Designing a minibinder for a phage methyltransferase domain protein

The target is a methyltransferase domain containing protein from an uncultured Caudovirales phage.

Target sequence: MKHFYEEIEGWFQFSKPYLEAVASARDGAVFVELGCWKGRSASFMGVEIVNSGKAIEFNCVDHWKGSDDVHLADPEIKNVAKIFRANMKRIDGLNLVIHRSESPAAAEKFADASCDFVWIDAGHDYASVLADINAWLPKVKPGGVIGGDDYPMDGVGQAVREVFPKPEIGTERGWSWWRVRKV

Starting binder: QKHFTRSEFRTHAIKLIMVKDESLDYAQSDALLNTPDAEAKINRMQAKGATAKDIIEIANFVLA

Every structure and outcome here reflects how a computer model sees the interface, and none is a laboratory measurement.

Problem: What does S7K/D37K/K48E, in the binder's first and third helices, do to the starting design?

Solution: It is predicted to improve binding and becomes the reference. S7 has no stable partner, whereas the longer, positive K7 forms a salt bridge with the target's D154. Positions 37 and 48 stay off the interface. The bridge may help, but the three mutations share the credit.

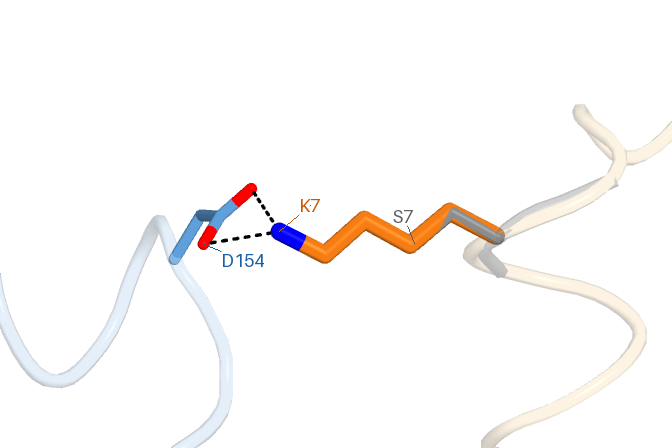
S7K beside the target's D154, with the old side chain in gray, the new one in orange and target residues in blue. Each close-up shows one of several predicted models, with close polar atoms joined by dashes; the text follows the consensus of the predictions, so the two can differ.

Problem: How does M18Q/D21S/I56V, spanning helix 1, the following loop and helix 4, compare?

Solution: Predicted binding is much weaker, and the model cannot place the binder reliably. In the reference, M18 rests against the target's W11 and R173, M18 and D21 make backbone hydrogen bonds to R173, and I56 only grazes the target's A73. Polar glutamine may suit methionine's site poorly, though this candidate cannot isolate the cause.

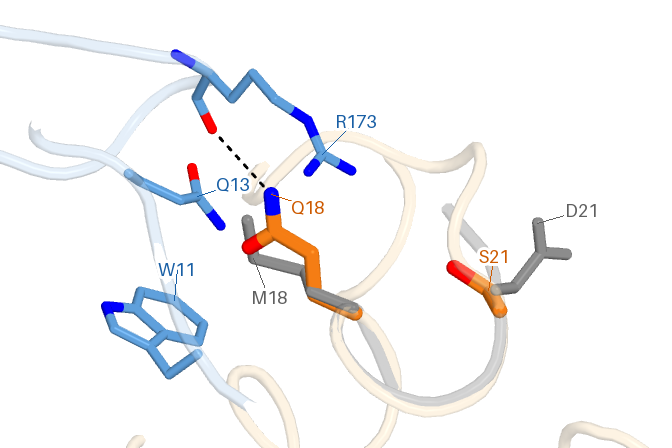
M18Q and D21S with the target's W11, Q13 and R173.

Problem: What happens with L24V, in the loop after helix 1?

Solution: This candidate comes out ahead in the prediction and is the new reference. Valine keeps leucine's backbone hydrogen bond to the target's R173. Elsewhere, binder T11 gains contact with the target's P152, and H12 and K15 with its M153, while binder K2, V19 and E22 each give up a contact. A small shift in how helix 1 sits may explain the gain.

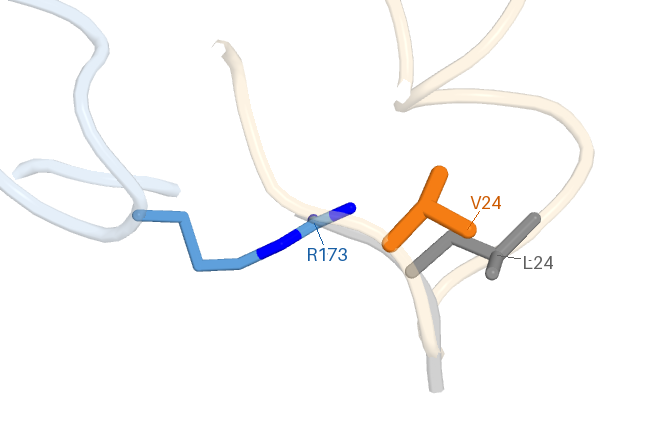
L24V next to the target's R173.

Problem: What is the effect of T11I/A40S/A52V, in helices 1, 3 and 4?

Solution: It brings a large predicted loss. Binder T11 nestles against the target's P152, M153 and W175, but I11 keeps only W175, and H12 and K15 also leave M153. V52 extends alanine's contact with the target's D69 to V70 and A73, while position 40 touches nothing. The extra bulk may tip helix 1 away from M153.

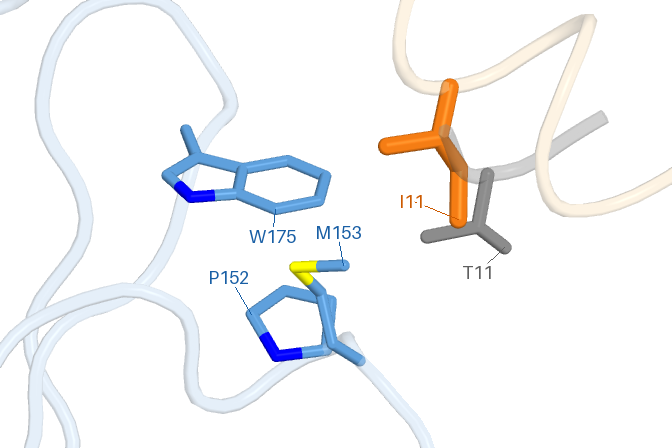
T11I with the target's P152, M153 and W175.

Problem: How does M18L fare in helix 1?

Solution: It is predicted to impair binding severely. Like methionine, leucine touches the target's W11, R173 and W175 and keeps the backbone hydrogen bond, so the contacts do not explain the result. Perhaps the site needs methionine's slender, flexible shape.

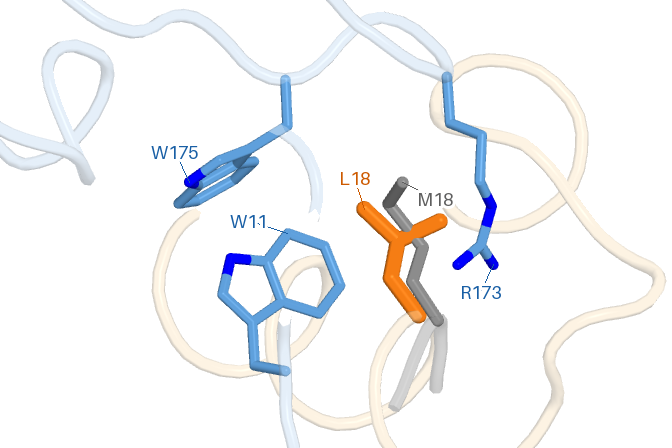
M18L among the target's W11, R173 and W175.

Problem: What comes of T5K/V19M/V24L, in helix 1 and its flanking loops?

Solution: Predicted binding is stronger, and all three mutations carry forward. V19 touches the target's W11, and the longer M19 reaches G10 as well. Position 5 stays clear of the target, and the restored L24 keeps the backbone bond to R173. The wider packing is a plausible but unproven cause.

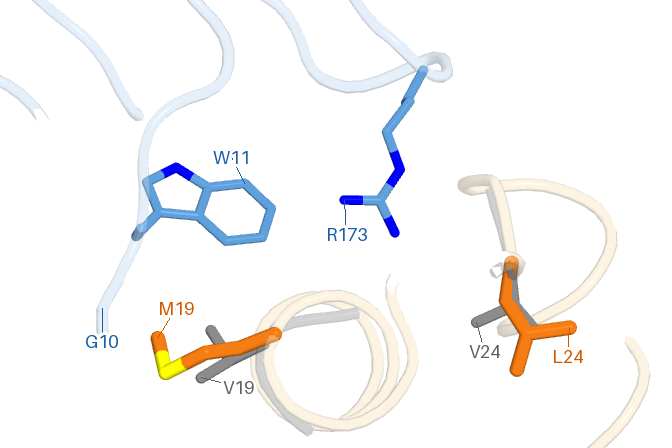
V19M and V24L with the target's G10, W11 and R173.

Problem: What does M18E do in helix 1?

Solution: It falls far behind in the prediction, with no dependable binding position. Although glutamate could in principle pair with the target's R173, it puts a charge where methionine lies against W11 and W175, which is probably costly.

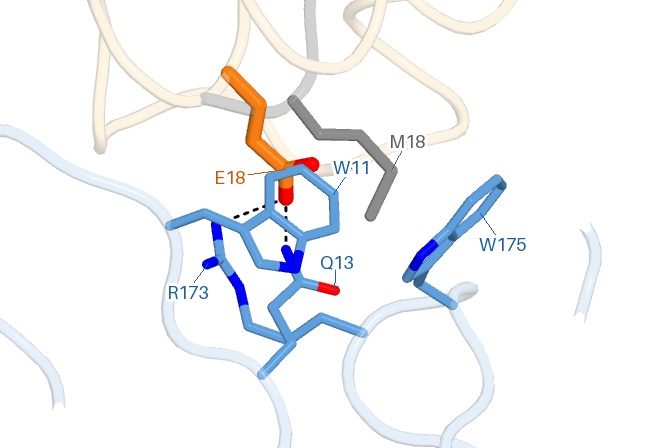
M18E with the target's W11, Q13, R173 and W175.

Problem: How does T11I/H12R/M19H, all in helix 1, compare?

Solution: Predicted binding is about the same, so the reference stays. Each new residue keeps its predecessor's target partners: P152, M153 and W175 for I11, M153 for R12, and G10 and W11 for H19. Isoleucine can evidently fit here, so T11I need not have caused the earlier loss.

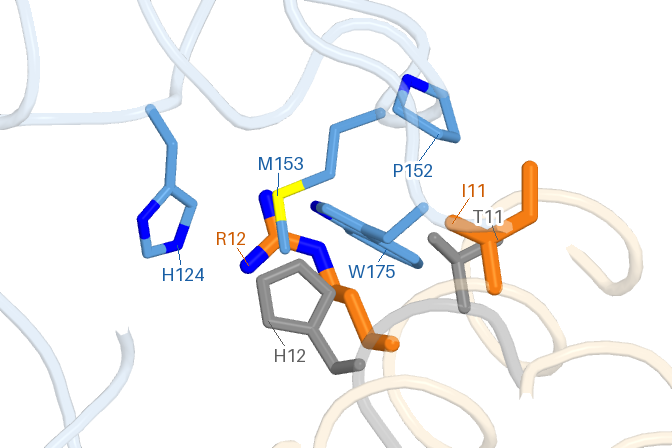
T11I and H12R with the target's H124, P152, M153 and W175.

Problem: What about H12R by itself?

Solution: The prediction is essentially unchanged, and the mutation is not kept. Arginine leans on the target's M153 as histidine does, and its charge finds no steady partner.

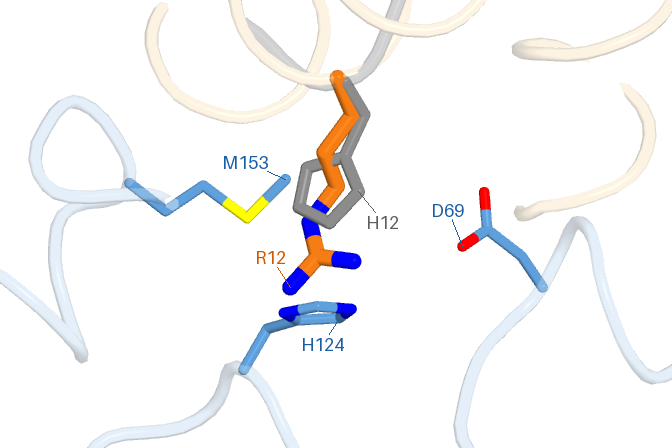
H12R near the target's D69, H124 and M153.

Problem: What follows from K7S, a return to the starting residue?

Solution: This candidate draws level in the prediction, and K7 stays. Serine replaces lysine's packing and salt bridge with a hydrogen bond to the same target residue, D154. A polar contact appears sufficient, which cautions against crediting the first gain to the bridge.

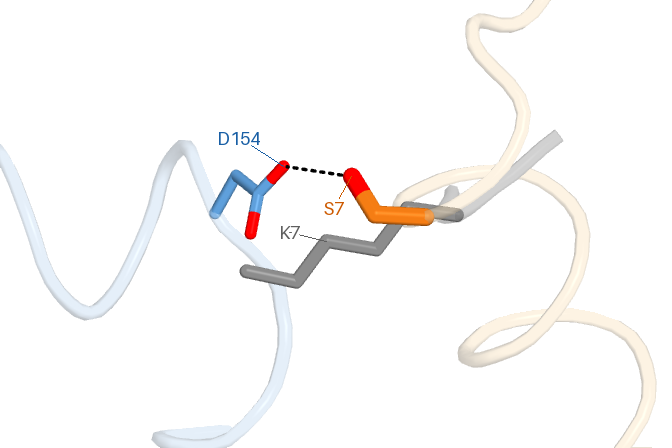
K7S beside the target's D154.

Problem: How does K7Y/H12W/L24E, in helix 1 and the next loop, turn out?

Solution: It is predicted to weaken binding. Y7 trades the salt bridge to the target's D154 for a hydrogen bond to the P152 backbone, and E24 keeps the bond to R173. W12 spreads beyond M153 to the target's W11, D69, V70, H71 and H124. Binder K15 and L16 also gain contacts, but M18 loses the target's W11, which may outweigh the additions.

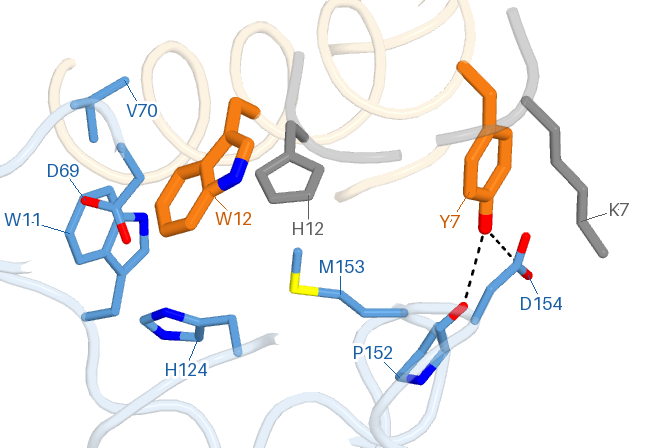
H12W and K7Y with the target's W11, D69, V70, H124, P152, M153 and D154.

Problem: What is the effect of K15E in helix 1?

Solution: The predicted loss is large, and the binder has no trustworthy placement. K15 lays its carbon chain against the target's W11 and W175 and forms a salt bridge with D150. Glutamate is shorter and would probably turn that attraction into repulsion.

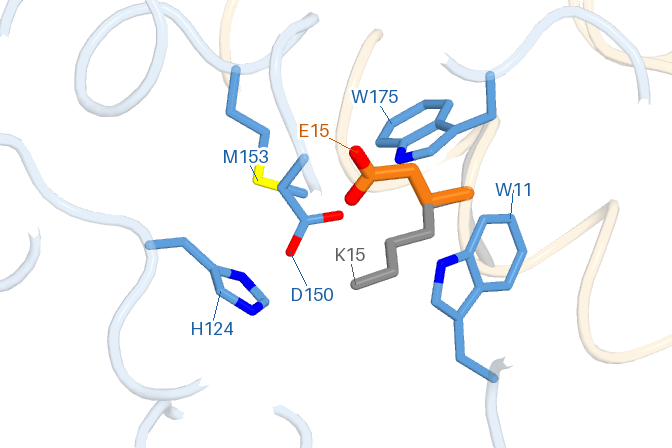
K15E, laid onto the earlier design's pose, with the target's W11, H124, D150, M153 and W175.

Problem: How does M18F fare in helix 1?

Solution: Predicted binding is far weaker, and the pose becomes uncertain. A rigid ring may not fit where methionine settles among the target's W11, R173 and W175. Together with leucine, this suggests that being hydrophobic is not enough here.

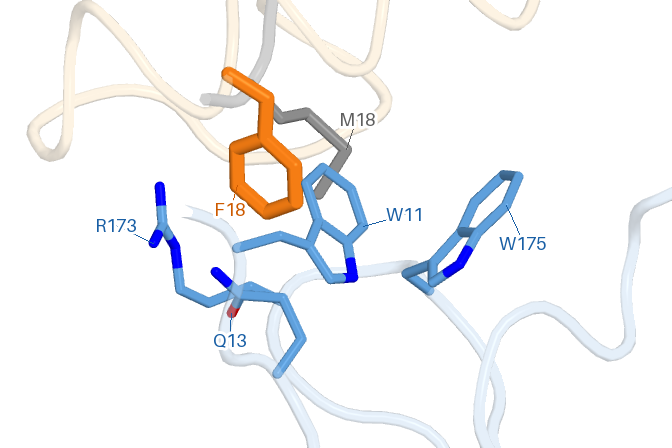
M18F with the target's W11, Q13, R173 and W175.

Problem: What does H12R/M19Y/A50F, in helix 1 and the loop before helix 4, do?

Solution: It makes little predicted difference and is not adopted. Y19 retains methionine's contacts with the target's G10 and W11 and adds a hydrogen bond to E9. R12 stays on M153, and position 50 remains away from the target. Binder E8 replaces K7 in packing against the target's D154 and bonds to its backbone, though their like charges may offset any benefit.

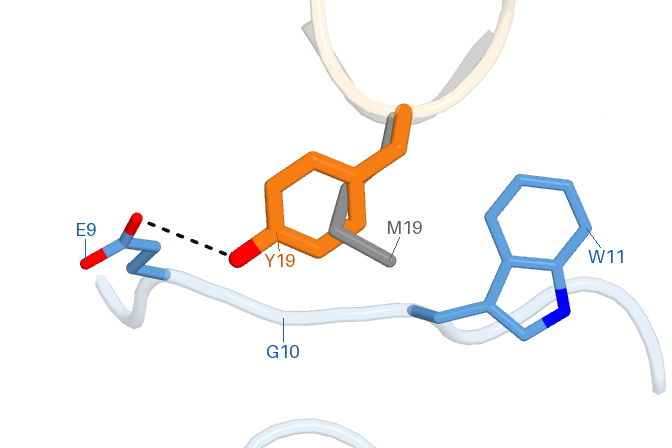
M19Y with the target's E9, G10 and W11.

Problem: What happens with K7F/T11V/E22L, in helix 1 and the following loop?

Solution: It is predicted to impair binding greatly, leaving no credible pose. Nonpolar residues cannot supply the salt bridges from K7 to the target's D154 or from E22 to its R40 and R173. Valine also removes T11's hydroxyl beside P152, M153 and W175. Since serine at 7 and isoleucine at 11 are tolerated, E22L is a suspect, but it is not tested alone.

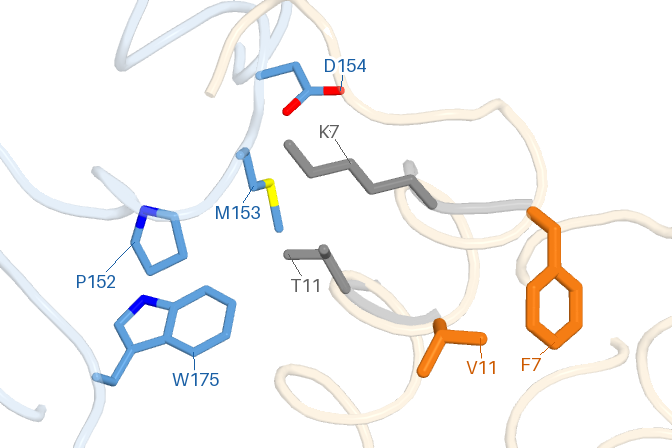
T11V and K7F, laid onto the earlier design's pose, with the target's P152, M153, D154 and W175.

Problem: How does A52D, in helix 4, compare?

Solution: Predicted binding holds roughly steady, and the reference stands. Aspartate touches the target's D69 as alanine does, but brings a like charge close to it. New contacts may compensate: binder H12 hydrogen bonds to the target's H124, and L16 and I56 meet its V70, although K7 stops packing against D154.

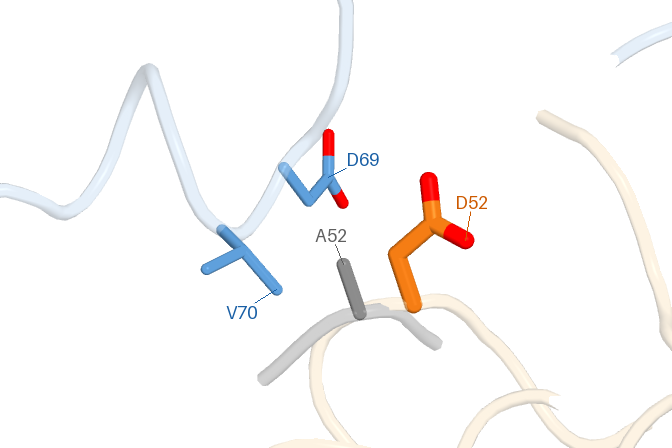
A52D near the target's D69 and V70.

Problem: What comes of T11F/M18W/Y26S, in helices 1 and 2?

Solution: It comes out far behind in the prediction, with no settled pose. Large rings replace T11 and M18, both neighbors of the target's W175. Serine removes the Y26 ring that covers the target's G174 and W175, and that may support this residue's backbone pairing with R173. Any of the three could be responsible.

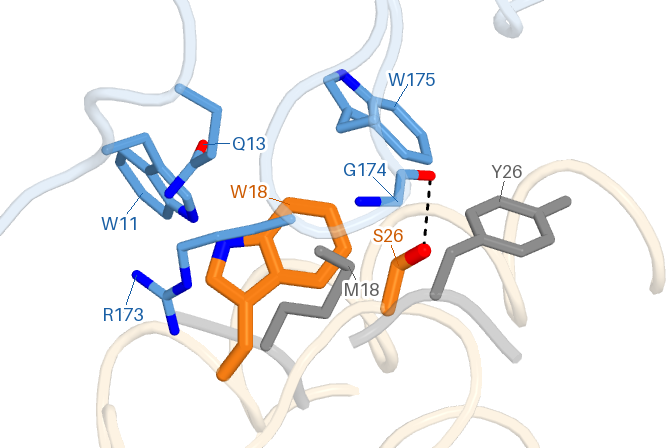
M18W and Y26S with the target's W11, Q13, R173, G174 and W175.

Problem: What is the effect of T11M/I14M/K15I in helix 1?

Solution: Predicted binding drops sharply, and the model finds no convincing placement. Methionine lengthens position 11, beside the target's P152 and M153, and replaces I14, which only brushes W175. I15 cannot form the salt bridge to the target's D150. That would fit the K15E result, though the other mutations may contribute.

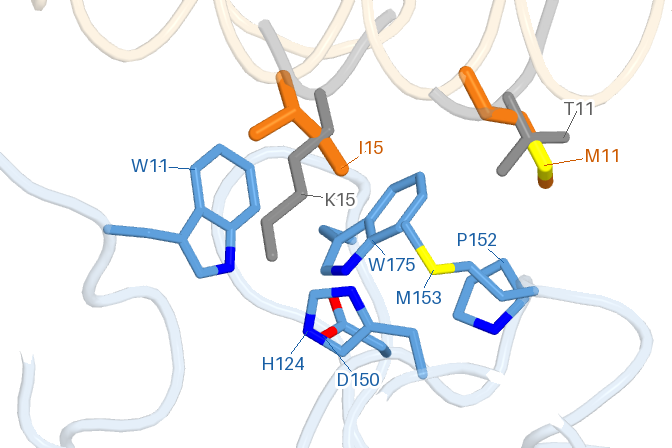
K15I and T11M with the target's W11, H124, D150, P152, M153 and W175.

The best design overall is the sixth candidate, which differs from the start by T5K/S7K/V19M/D37K/K48E. Its predicted binding is much stronger, and its interface is modelled with confidence.

Final binder: QKHFKRKEFRTHAIKLIMMKDESLDYAQSDALLNTPKAEAKINRMQAEGATAKDIIEIANFVLA

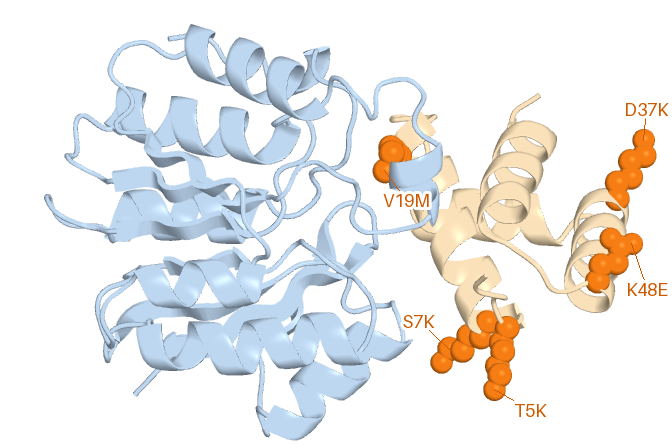
The final complex, with the target in pale blue, the binder in pale orange and side chains that differ from the start as orange spheres.

The predictions favor a binder that lays helix 1 against the target's W11 and W175. The clearest needs are flexible, unbranched methionine at binder position 18 and lysine at 15, paired with the target's D150. Binder D21, L24 and Y26 hold the target's R173 through backbone hydrogen bonds, while E22 supplies a negative charge for R40 and R173. Keeping these is the cautious choice, although valine also works at 24.

The edges allow more freedom in the predictions: lysine or serine at 7, threonine or possibly isoleucine at 11, histidine or arginine at 12, methionine, histidine or tyrosine at 19, and alanine or aspartate at 52. They argue against branched, aromatic or acidic replacements at 18, a negative charge at 15, and added bulk that wins new contacts while disturbing those around the target's W11 and M153.